Researcher: The target is the bacterial molybdopterin synthase sulfur carrier subunit: MKIKVKLYTTLEKYAKGKVLENNTIILHKDTTLQGLSHYLNIPNDNGIVFLVNDSLKDKEFGLHEGDEVKIFSFIAGG

The starting binder is a nanobody: QVQLQESGGGLVQAGGSLRLSCAASGSISSFFGMGWYRQAPGKEREFVATIFNIGIPAYADSVKGRFTISRDNAKNTVYLQMNSLKPEDTAVYYCAVARGLYSSGTLKVDYWGQGTQVTVSS

In silico complex, binder last:
Amino acid sequence: MKIKVKLYTTLEKYAKGKVLENNTIILHKDTTLQGLSHYLNIPNDNGIVFLVNDSLKDKEFGLHEGDEVKIFSFIAGG
Amino acid sequence: QVQLQESGGGLVQAGGSLRLSCAASGSISSFFGMGWYRQAPGKEREFVATIFNIGIPAYADSVKGRFTISRDNAKNTVYLQMNSLKPEDTAVYYCAVARGLYSSGTLKVDYWGQGTQVTVSS
């Protein structure tokens, strides 16, 4: 399953070595946002926002082929 | 404290457009998201749209493609352009400011406006 992932703010560093050309990641079918977060080693704390195709989704949302995922933290350095 | 004042609601025919405004007064320099929720009679309040402090918008699936949120940072004002309105968009629209998230990833709204009525007739 190919998806596009954009990481913002303090999360940008988690793309290193895991995101292909054009911000693409290959994941197992039926991967959730929580599964994606684990794959990227993003810390599991409060303050992580997931957008799928510009819609706010919770961590249990199941991803589909061609989804665009944006991930960012509301706690940017504090 | 923050006070939120909505304007721009009204009666409009299906297919029409409205622009809502929400002006914030007080200190909101550390907000995370500012946006809109709505509540129809007999239903729970539901998320419509927000714009995050980093300038990224988000929408409920039911309004995506029809509604556009924007913010004027200098005026602490958010706008909701609502196009292609449907009778099911009829609701009281509440401006909302969030400074955090619940662990589920949903917004913790800290401040609510009083609401502005939007009525879409067929």
């Amino acid at each position: 399953m190919k998806i596009k992932v954009k990481l913002y703010t303090t999360l940008e560093k988690y793309a290193k070595g895991k995101v292909l050309e054009n911000n693409t990641i290959i994941l197992h079918k039926d991967t959730t946002l929580q599964g994606l977060s684990h794959y990227l080693n993003i810390p599991n704390d409060n303050g992580i926002v997931f957008l799928v195709n510009d819609s706010l989704k919770d961590k249990e949302f199941g991803l589909h082929e061609g989804d665009e995922v944006k991930i960012f933290s509301f706690i940017a350095g504090g | 404290q923050v006070q939120l004042q909505e304007s721009g609601g009204g009666l409009v025919q299906a297919g029409g457009s409205l622009r809502l405004s929400c002006a914030a007064s007080g200190s909101i320099s550390s907000f995370f998201g500012m946006g809109w929720y709505r509540q129809a009679p007999g239903k729970e309040r539901e998320f419509v749209a927000t714009i995050f402090n980093i300038g990224i918008p988000a929408y409920a699936d039911s309004v995506k493609g029809r509604f556009t949120i924007s913010r004027d940072n200098a005026k602490n004002t958010v706008y909701l352009q609502m196009n292609s309105l449907k009778p099911e968009d009829t609701a009281v629209y509440y401006c909302a400011v969030a400074r955090g998230l619940y662990s589920s990833g949903t917004l913790k709204v800290d401040y609510w406006g009083q609401g502005t009525q939007v009525t879409v007739s067929s």

Where do they meet?

Modeller: Numbering runs sequentially along each chain. The binder's Phe32, Phe52, Ile54, Ile56, Ala58 and Leu101 cover a hydrophobic patch including target Tyr8, Val49, Leu51, Phe72 and Phe74. Its Tyr59, Asp61 and Lys64 make polar contacts along the target loop from Asn53 to Lys57. All structures and binding outcomes here are computed predictions, not measurements.

Researcher: The binder's Tyr102, in CDR3, has no consistent target contact. What does Tyr102→Pro do to affinity?

Modeller: It raises predicted affinity, and this variant becomes the baseline. Proline makes no consistent contact either, but the pose shifts, so loop shape may be responsible.

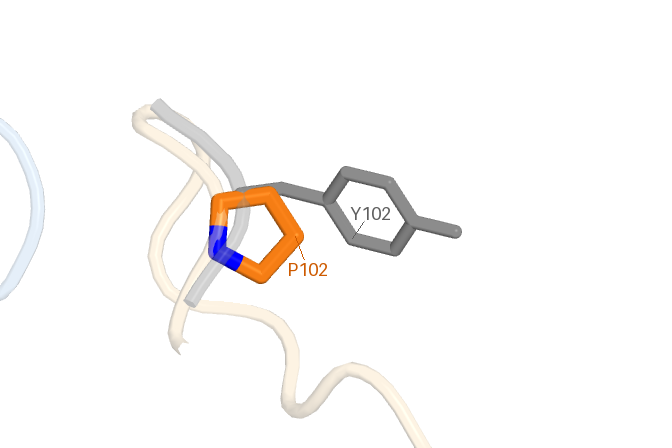
Tyr102→Pro, with the old side chain gray and the new orange; target residues, blue in close-ups, are too distant to appear here. The close-ups each come from a single predicted structure, whose polar contacts are dashed; the description keeps to bonds found in a majority of the models.

Researcher: Ile56 in CDR2 rests against target Tyr8 and Phe72, and Ser103 in CDR3 grazes target Asn46. Do Ile56→Asp and Ser103→Trp make a better or worse binder?

Modeller: A far worse one in prediction, with no reliable pose. A charge against aromatic rings is a plausible cause, though tryptophan's bulk could also matter.

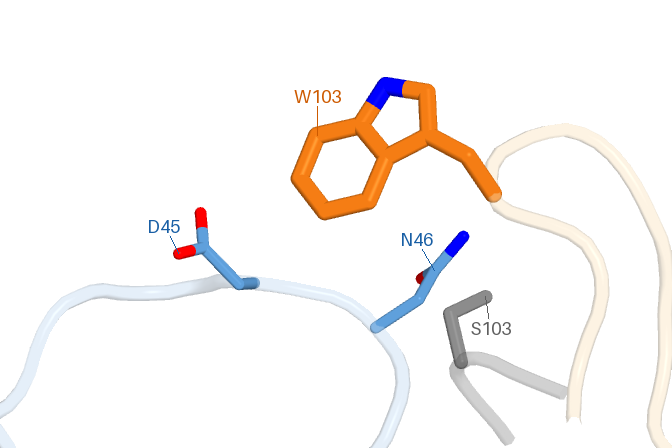
Ser103→Trp, overlaid on the baseline pose, near target Asp45 and Asn46.

Researcher: The backbone of Tyr59 in CDR2 hydrogen-bonds to target Asp54 and Ser55. Is Tyr59→Trp tolerated?

Modeller: Yes, predicted affinity is about unchanged, so the baseline stays. Tryptophan adds packing against target Asp54, while binder Phe52 loses target Val49. The hydrogen bonds persist, presumably because they use the backbone.

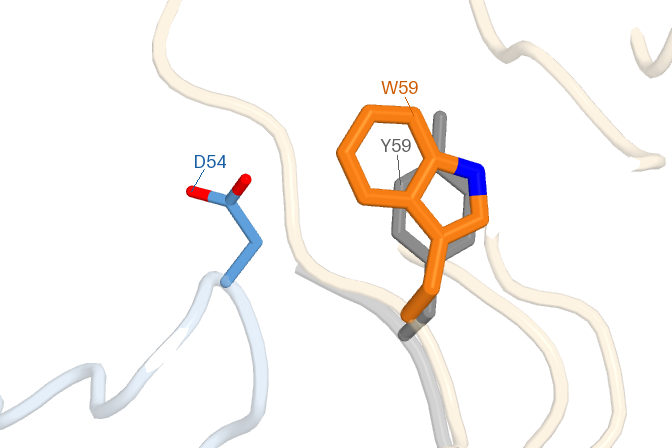
Tyr59→Trp beside target Asp54.

Researcher: Ser30 in CDR1 has no lasting contact. What does Ser30→Thr do?

Modeller: Nothing meaningful to predicted affinity, and serine stays. Threonine finds no partner either.

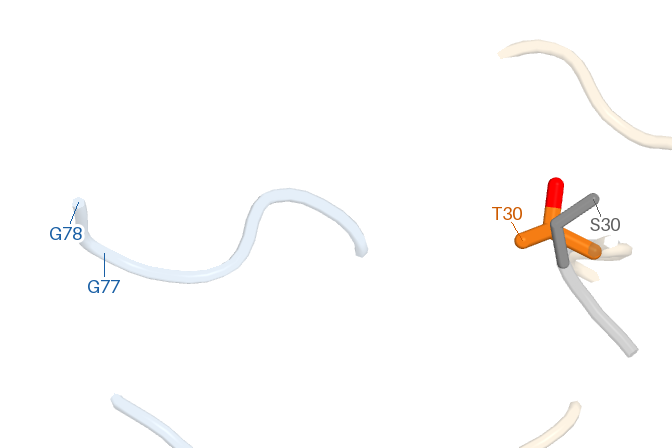
Ser30→Thr with target Gly77 and Gly78.

Researcher: In CDR3, Ser103 grazes target Asn46, and Leu107 target Leu56. Is binding better or worse with Ser103→Asp and Leu107→Phe?

Modeller: It is predicted to be worse, so both are dropped. No dependable pose emerges to show which mutation is responsible.

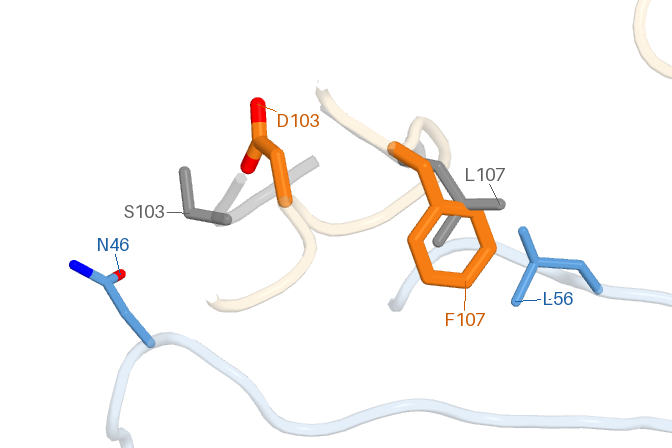
Leu107→Phe and Ser103→Asp with target Asn46 and Leu56.

Researcher: In CDR1, Phe32 lies against target Val49 and Phe74, while Gly33 has no regular contact. Are Phe32→Tyr and Gly33→Ser tolerated?

Modeller: Yes, and predicted affinity improves, giving a new baseline. Tyr32 meets target Phe74 and Ile75, while Ser33 has no regular partner in this variant. The tyrosine hydroxyl may favor a different ring placement, but neither mutation can be credited alone.

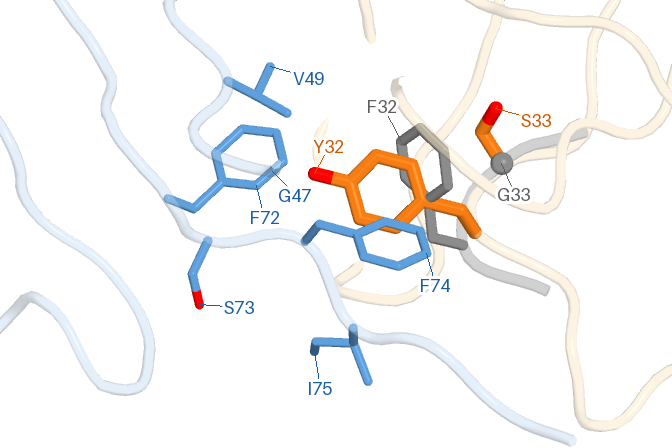
Phe32→Tyr and Gly33→Ser with target Val49, Phe74 and Ile75.

Researcher: Gly100 in CDR3 brushes target Phe74. How does Gly100→Ser affect affinity?

Modeller: Predicted affinity holds steady, and glycine stays. Serine makes the same marginal contact.

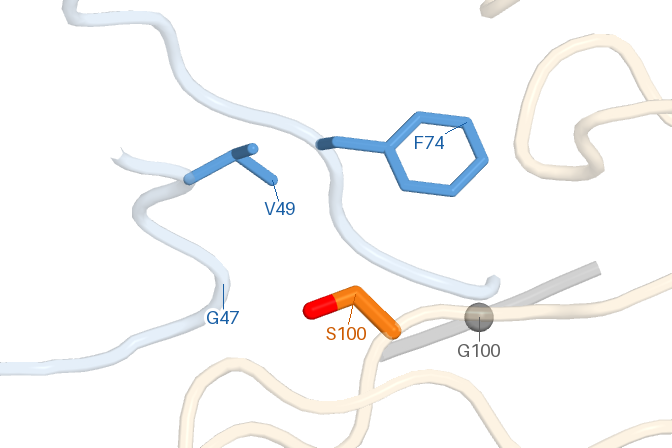
Gly100→Ser with target Gly47, Val49 and Phe74.

Researcher: The binder's Asn53, in CDR2, lacks a stable contact. Does Asn53→Phe, with Gly100→Leu at that position beside target Phe74, make a better or worse binder?

Modeller: Neither; predicted binding stays comparable, and the baseline stands. Phe53 finds no partner, while Leu100 packs against target Gly47, Val49 and Phe74. The pose shifts and binder Phe31 gains target Ile75, but Tyr32 loses target Phe74, Ile54 loses target Thr9, and Asp61 loses its salt bridge to target Lys57. The gains and losses may cancel.

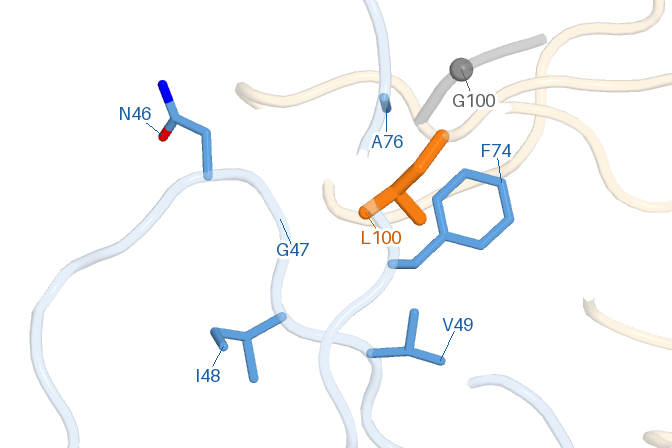
Gly100→Leu, with the old binder overlaid on the new pose, near target Gly47, Val49 and Phe74.

Researcher: Leu101 in CDR3 now only skims target Gly47 and Phe74. Is Leu101→Ile tolerated?

Modeller: Yes, with similar predicted affinity, though leucine stays. Isoleucine holds no consistent contact, but there is perhaps little to lose in this baseline.

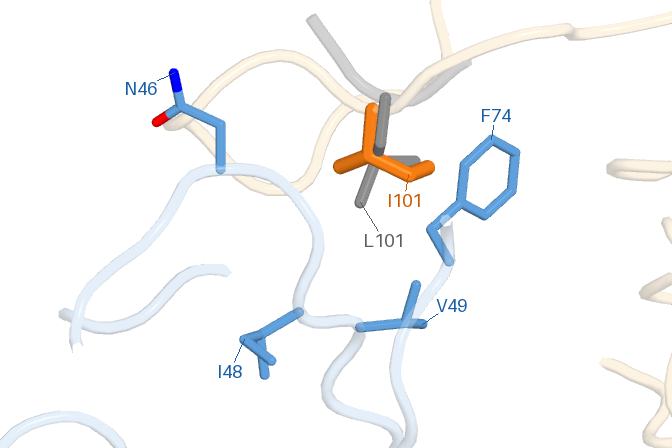
Leu101→Ile with target Ile48, Val49 and Phe74.

Researcher: Phe31 in CDR1 has no steady partner, and Ser104 in CDR3 grazes target Asp58. What do Phe31→Ser and Ser104→Pro do?

Modeller: They raise predicted affinity, and both join the baseline. Ser31 hydrogen-bonds to the backbone of target Ile75, and Pro104 lightly touches target Lys57, Asp58 and Lys59, although Tyr32 loses target Phe74. The new bond, a stiffer CDR3 or both could explain the gain.

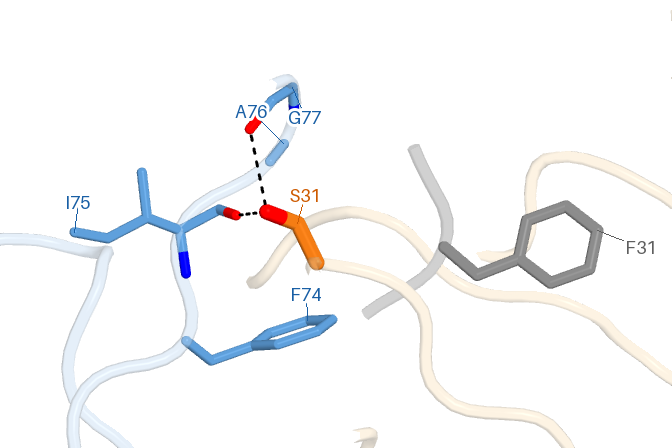
Phe31→Ser, with the old binder overlaid on the new pose, near target Ile75 and Ala76.

Researcher: Ile54 contacts target Thr9 and Phe72, Ile56 target Tyr8 and Phe72, and Ala58 target Leu51, all from CDR2. Ala98 in CDR3 brushes target Phe74. Do Ile54→Val, Ile56→Glu, Ala58→Arg and Ala98→Trp help or hurt?

Modeller: Predicted binding is far worse, with no credible pose, and none is kept. Placing charges on the hydrophobic patch is a likely cause, consistent with the Asp56 variant, but no mutation is isolated.

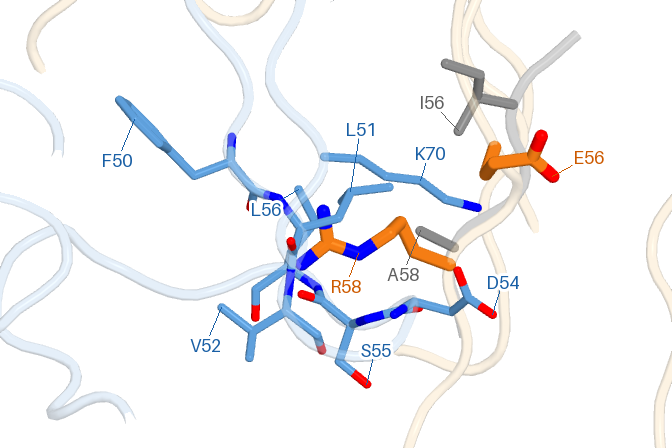
Ala58→Arg and Ile56→Glu, overlaid on the baseline pose, near target Leu51, Asp54 and Lys70.

Researcher: In CDR3, Ala98 and Arg99 skim target Phe74, while Ser103 and Thr106 currently lack stable contacts. Are Ala98→Glu, Arg99→Lys, Ser103→Thr and Thr106→Phe tolerated?

Modeller: Yes, predicted affinity even improves, and all four enter the baseline. Glu98 and Lys99 still skim target Phe74, Thr103 has no partner, and Phe106 just reaches target Leu56. These faint contacts do not explain the gain.

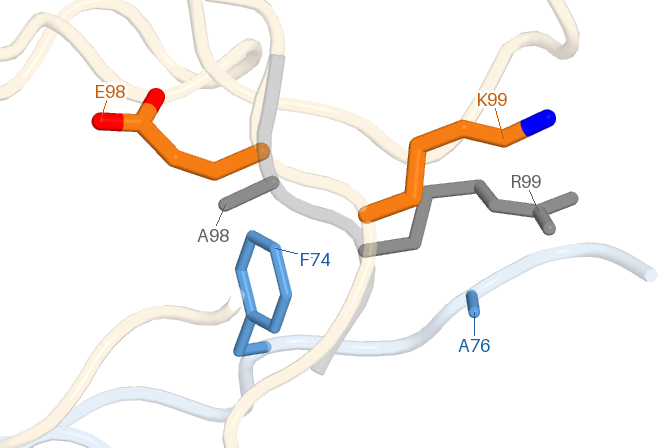
Arg99→Lys and Ala98→Glu with target Phe74 and Ala76.

Researcher: Ser31 now sits loosely against target Ile75, Ala76 and Gly77. What does Ser31→Asp do to affinity?

Modeller: It lowers predicted affinity, so serine stays. Asp31 packs against target Ala76 and hydrogen-bonds to the backbone of target Gly77. Ile54 gains target Thr9 and Lys99 gains target Ala76, but Leu101 loses target Phe74. That loss, or the cost of stripping water from a carboxylate, may outweigh the additions.

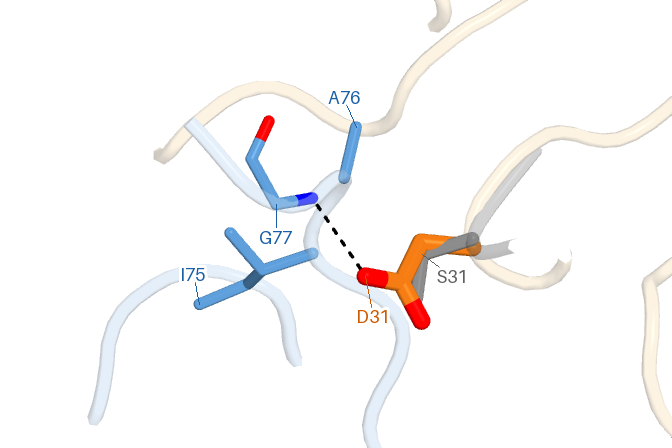
Ser31→Asp with target Ile75, Ala76 and Gly77.

Researcher: In this baseline Leu101 rests on target Val49 and Phe74. Does Leu101→Arg make a better or worse binder?

Modeller: A far worse one in prediction, so leucine remains. Arginine finds no steady contact, although Tyr32 gains packing with target Phe74 and Ala76 and a hydrogen bond to the latter's backbone. Unlike isoleucine, arginine brings a charge, which probably suits this nonpolar surface poorly.

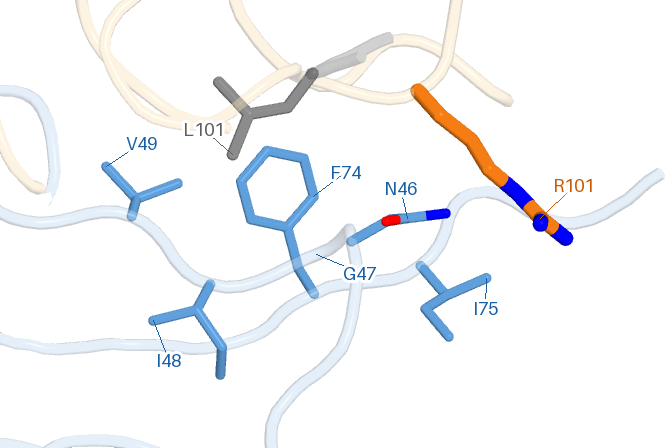
Leu101→Arg with target Gly47, Val49 and Phe74.

Researcher: Ala58 sits against target Leu51, and Leu107 now against target Leu56 and Phe74. Are Ala58→Gln and Leu107→Phe tolerated?

Modeller: No, predicted affinity falls sharply, no reliable pose remains, and both are dropped. Larger side chains may crowd either site. Both Phe107 variants fare poorly, but each carries a second mutation.

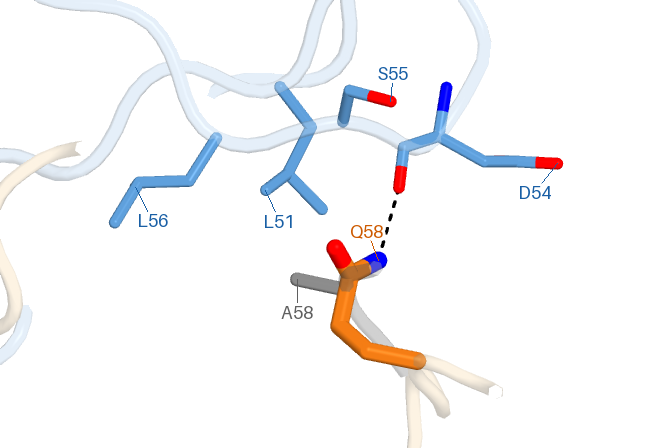
Ala58→Gln with target Leu51, Asp54 and Leu56.

Researcher: Ser33 now packs against target Phe74, and Gly105 in CDR3 grazes target Leu56, Lys57 and Asp58. What do Ser33→Lys and Gly105→Asp do?

Modeller: They greatly lower predicted affinity, and the baseline stands. Lys33 only brushes target Phe74, and Asp105 has no stable partner. Pro102 gains target Val49 and Phe74, while Leu101 loses target Val49 and Leu107 loses target Leu56. Either larger, charged residue might be disturbing how CDR3 sits.

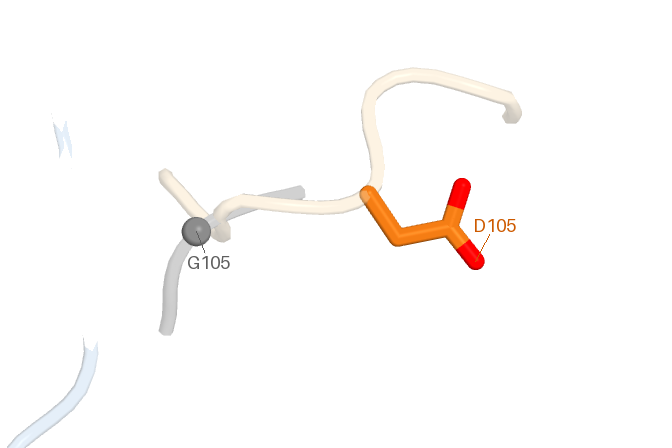
Gly105→Asp, with the old binder overlaid on the new pose and no target residue near enough to draw.

Researcher: Ile54 contacts target Phe72, while Asp110 in CDR3 has no regular target contact. Is binding better or worse with Ile54→Leu and Asp110→Lys?

Modeller: It is predicted to be far worse, so neither is kept. Leu54 meets target Thr9 and Phe72, and Lys110 has no partner. Pro102 gains target Asn46, but Leu101 loses target Val49 and Phe74. The charge reversal may reshape CDR3, though Leu54 could also contribute.

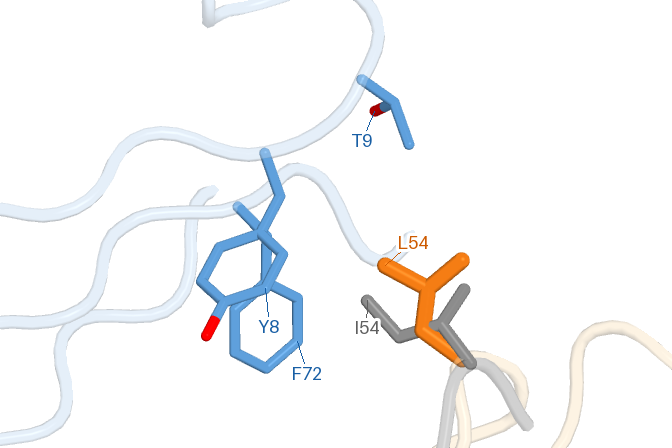
Ile54→Leu with target Tyr8, Thr9 and Phe72.

Researcher: Pro104 now rests against target Lys59. Is Pro104→Ser tolerated?

Modeller: No, predicted affinity drops, and proline stays. Serine merely grazes target Asp58, and Leu101 again loses target Val49 and Phe74. This single reversal suggests that proline helps hold CDR3 in a shape that presents Leu101 to the patch.

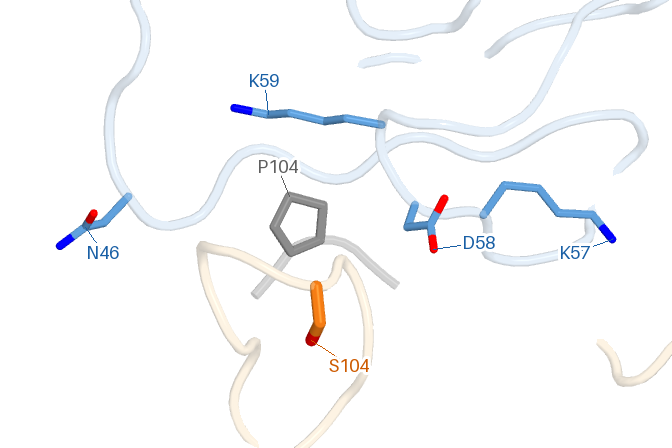
Pro104→Ser with target Lys57, Asp58 and Lys59.

Researcher: Which design is best overall?

Modeller: The one carrying Phe31→Ser, Phe32→Tyr, Gly33→Ser, Ala98→Glu, Arg99→Lys, Tyr102→Pro, Ser103→Thr, Ser104→Pro and Thr106→Phe: QVQLQESGGGLVQAGGSLRLSCAASGSISSSYSMGWYRQAPGKEREFVATIFNIGIPAYADSVKGRFTISRDNAKNTVYLQMNSLKPEDTAVYYCAVEKGLPTPGFLKVDYWGQGTQVTVSS

It is predicted to bind far better than the start, with moderate confidence in its interface.

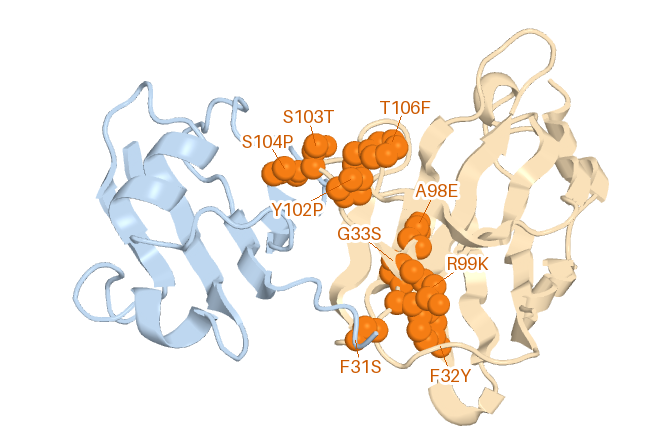
The final complex, with the target pale blue, the binder pale orange and side chains that differ from the start as orange spheres.

Researcher: What does this target want from a binder?

Modeller: The predictions favor nonpolar cover for its hydrophobic patch. In CDR2, aromatic Phe52 meets target Val49, Phe72 and Phe74, aliphatic Ile54 and Ile56 gather around target Phe72, and small Ala58 fits against target Leu51. In CDR3, Leu101 covers target Val49 and Phe74, and Leu107 covers target Leu56 and Phe74. Small Ser33 in CDR1 also adjoins target Phe74.

The favored design keeps a polar edge too. The backbone at binder position 59, where tyrosine or tryptophan serves, bonds to target Asp54 and Ser55. From the framework, acidic Asp61 engages target Ser55 and Lys57, and Lys64 bonds to target Asn53 and Ser55. Prolines are favored at binder positions 102 and 104, probably for loop shape.

The predictions argue against arginine at binder position 101 and aspartate at 31. Less certainly, because those mutations come in combinations, they disfavor acids at 56, larger residues at 58 and 107, charges at 33 and 105, and lysine at 110. They favor preserving Leu101's packing over adding contacts at the rim.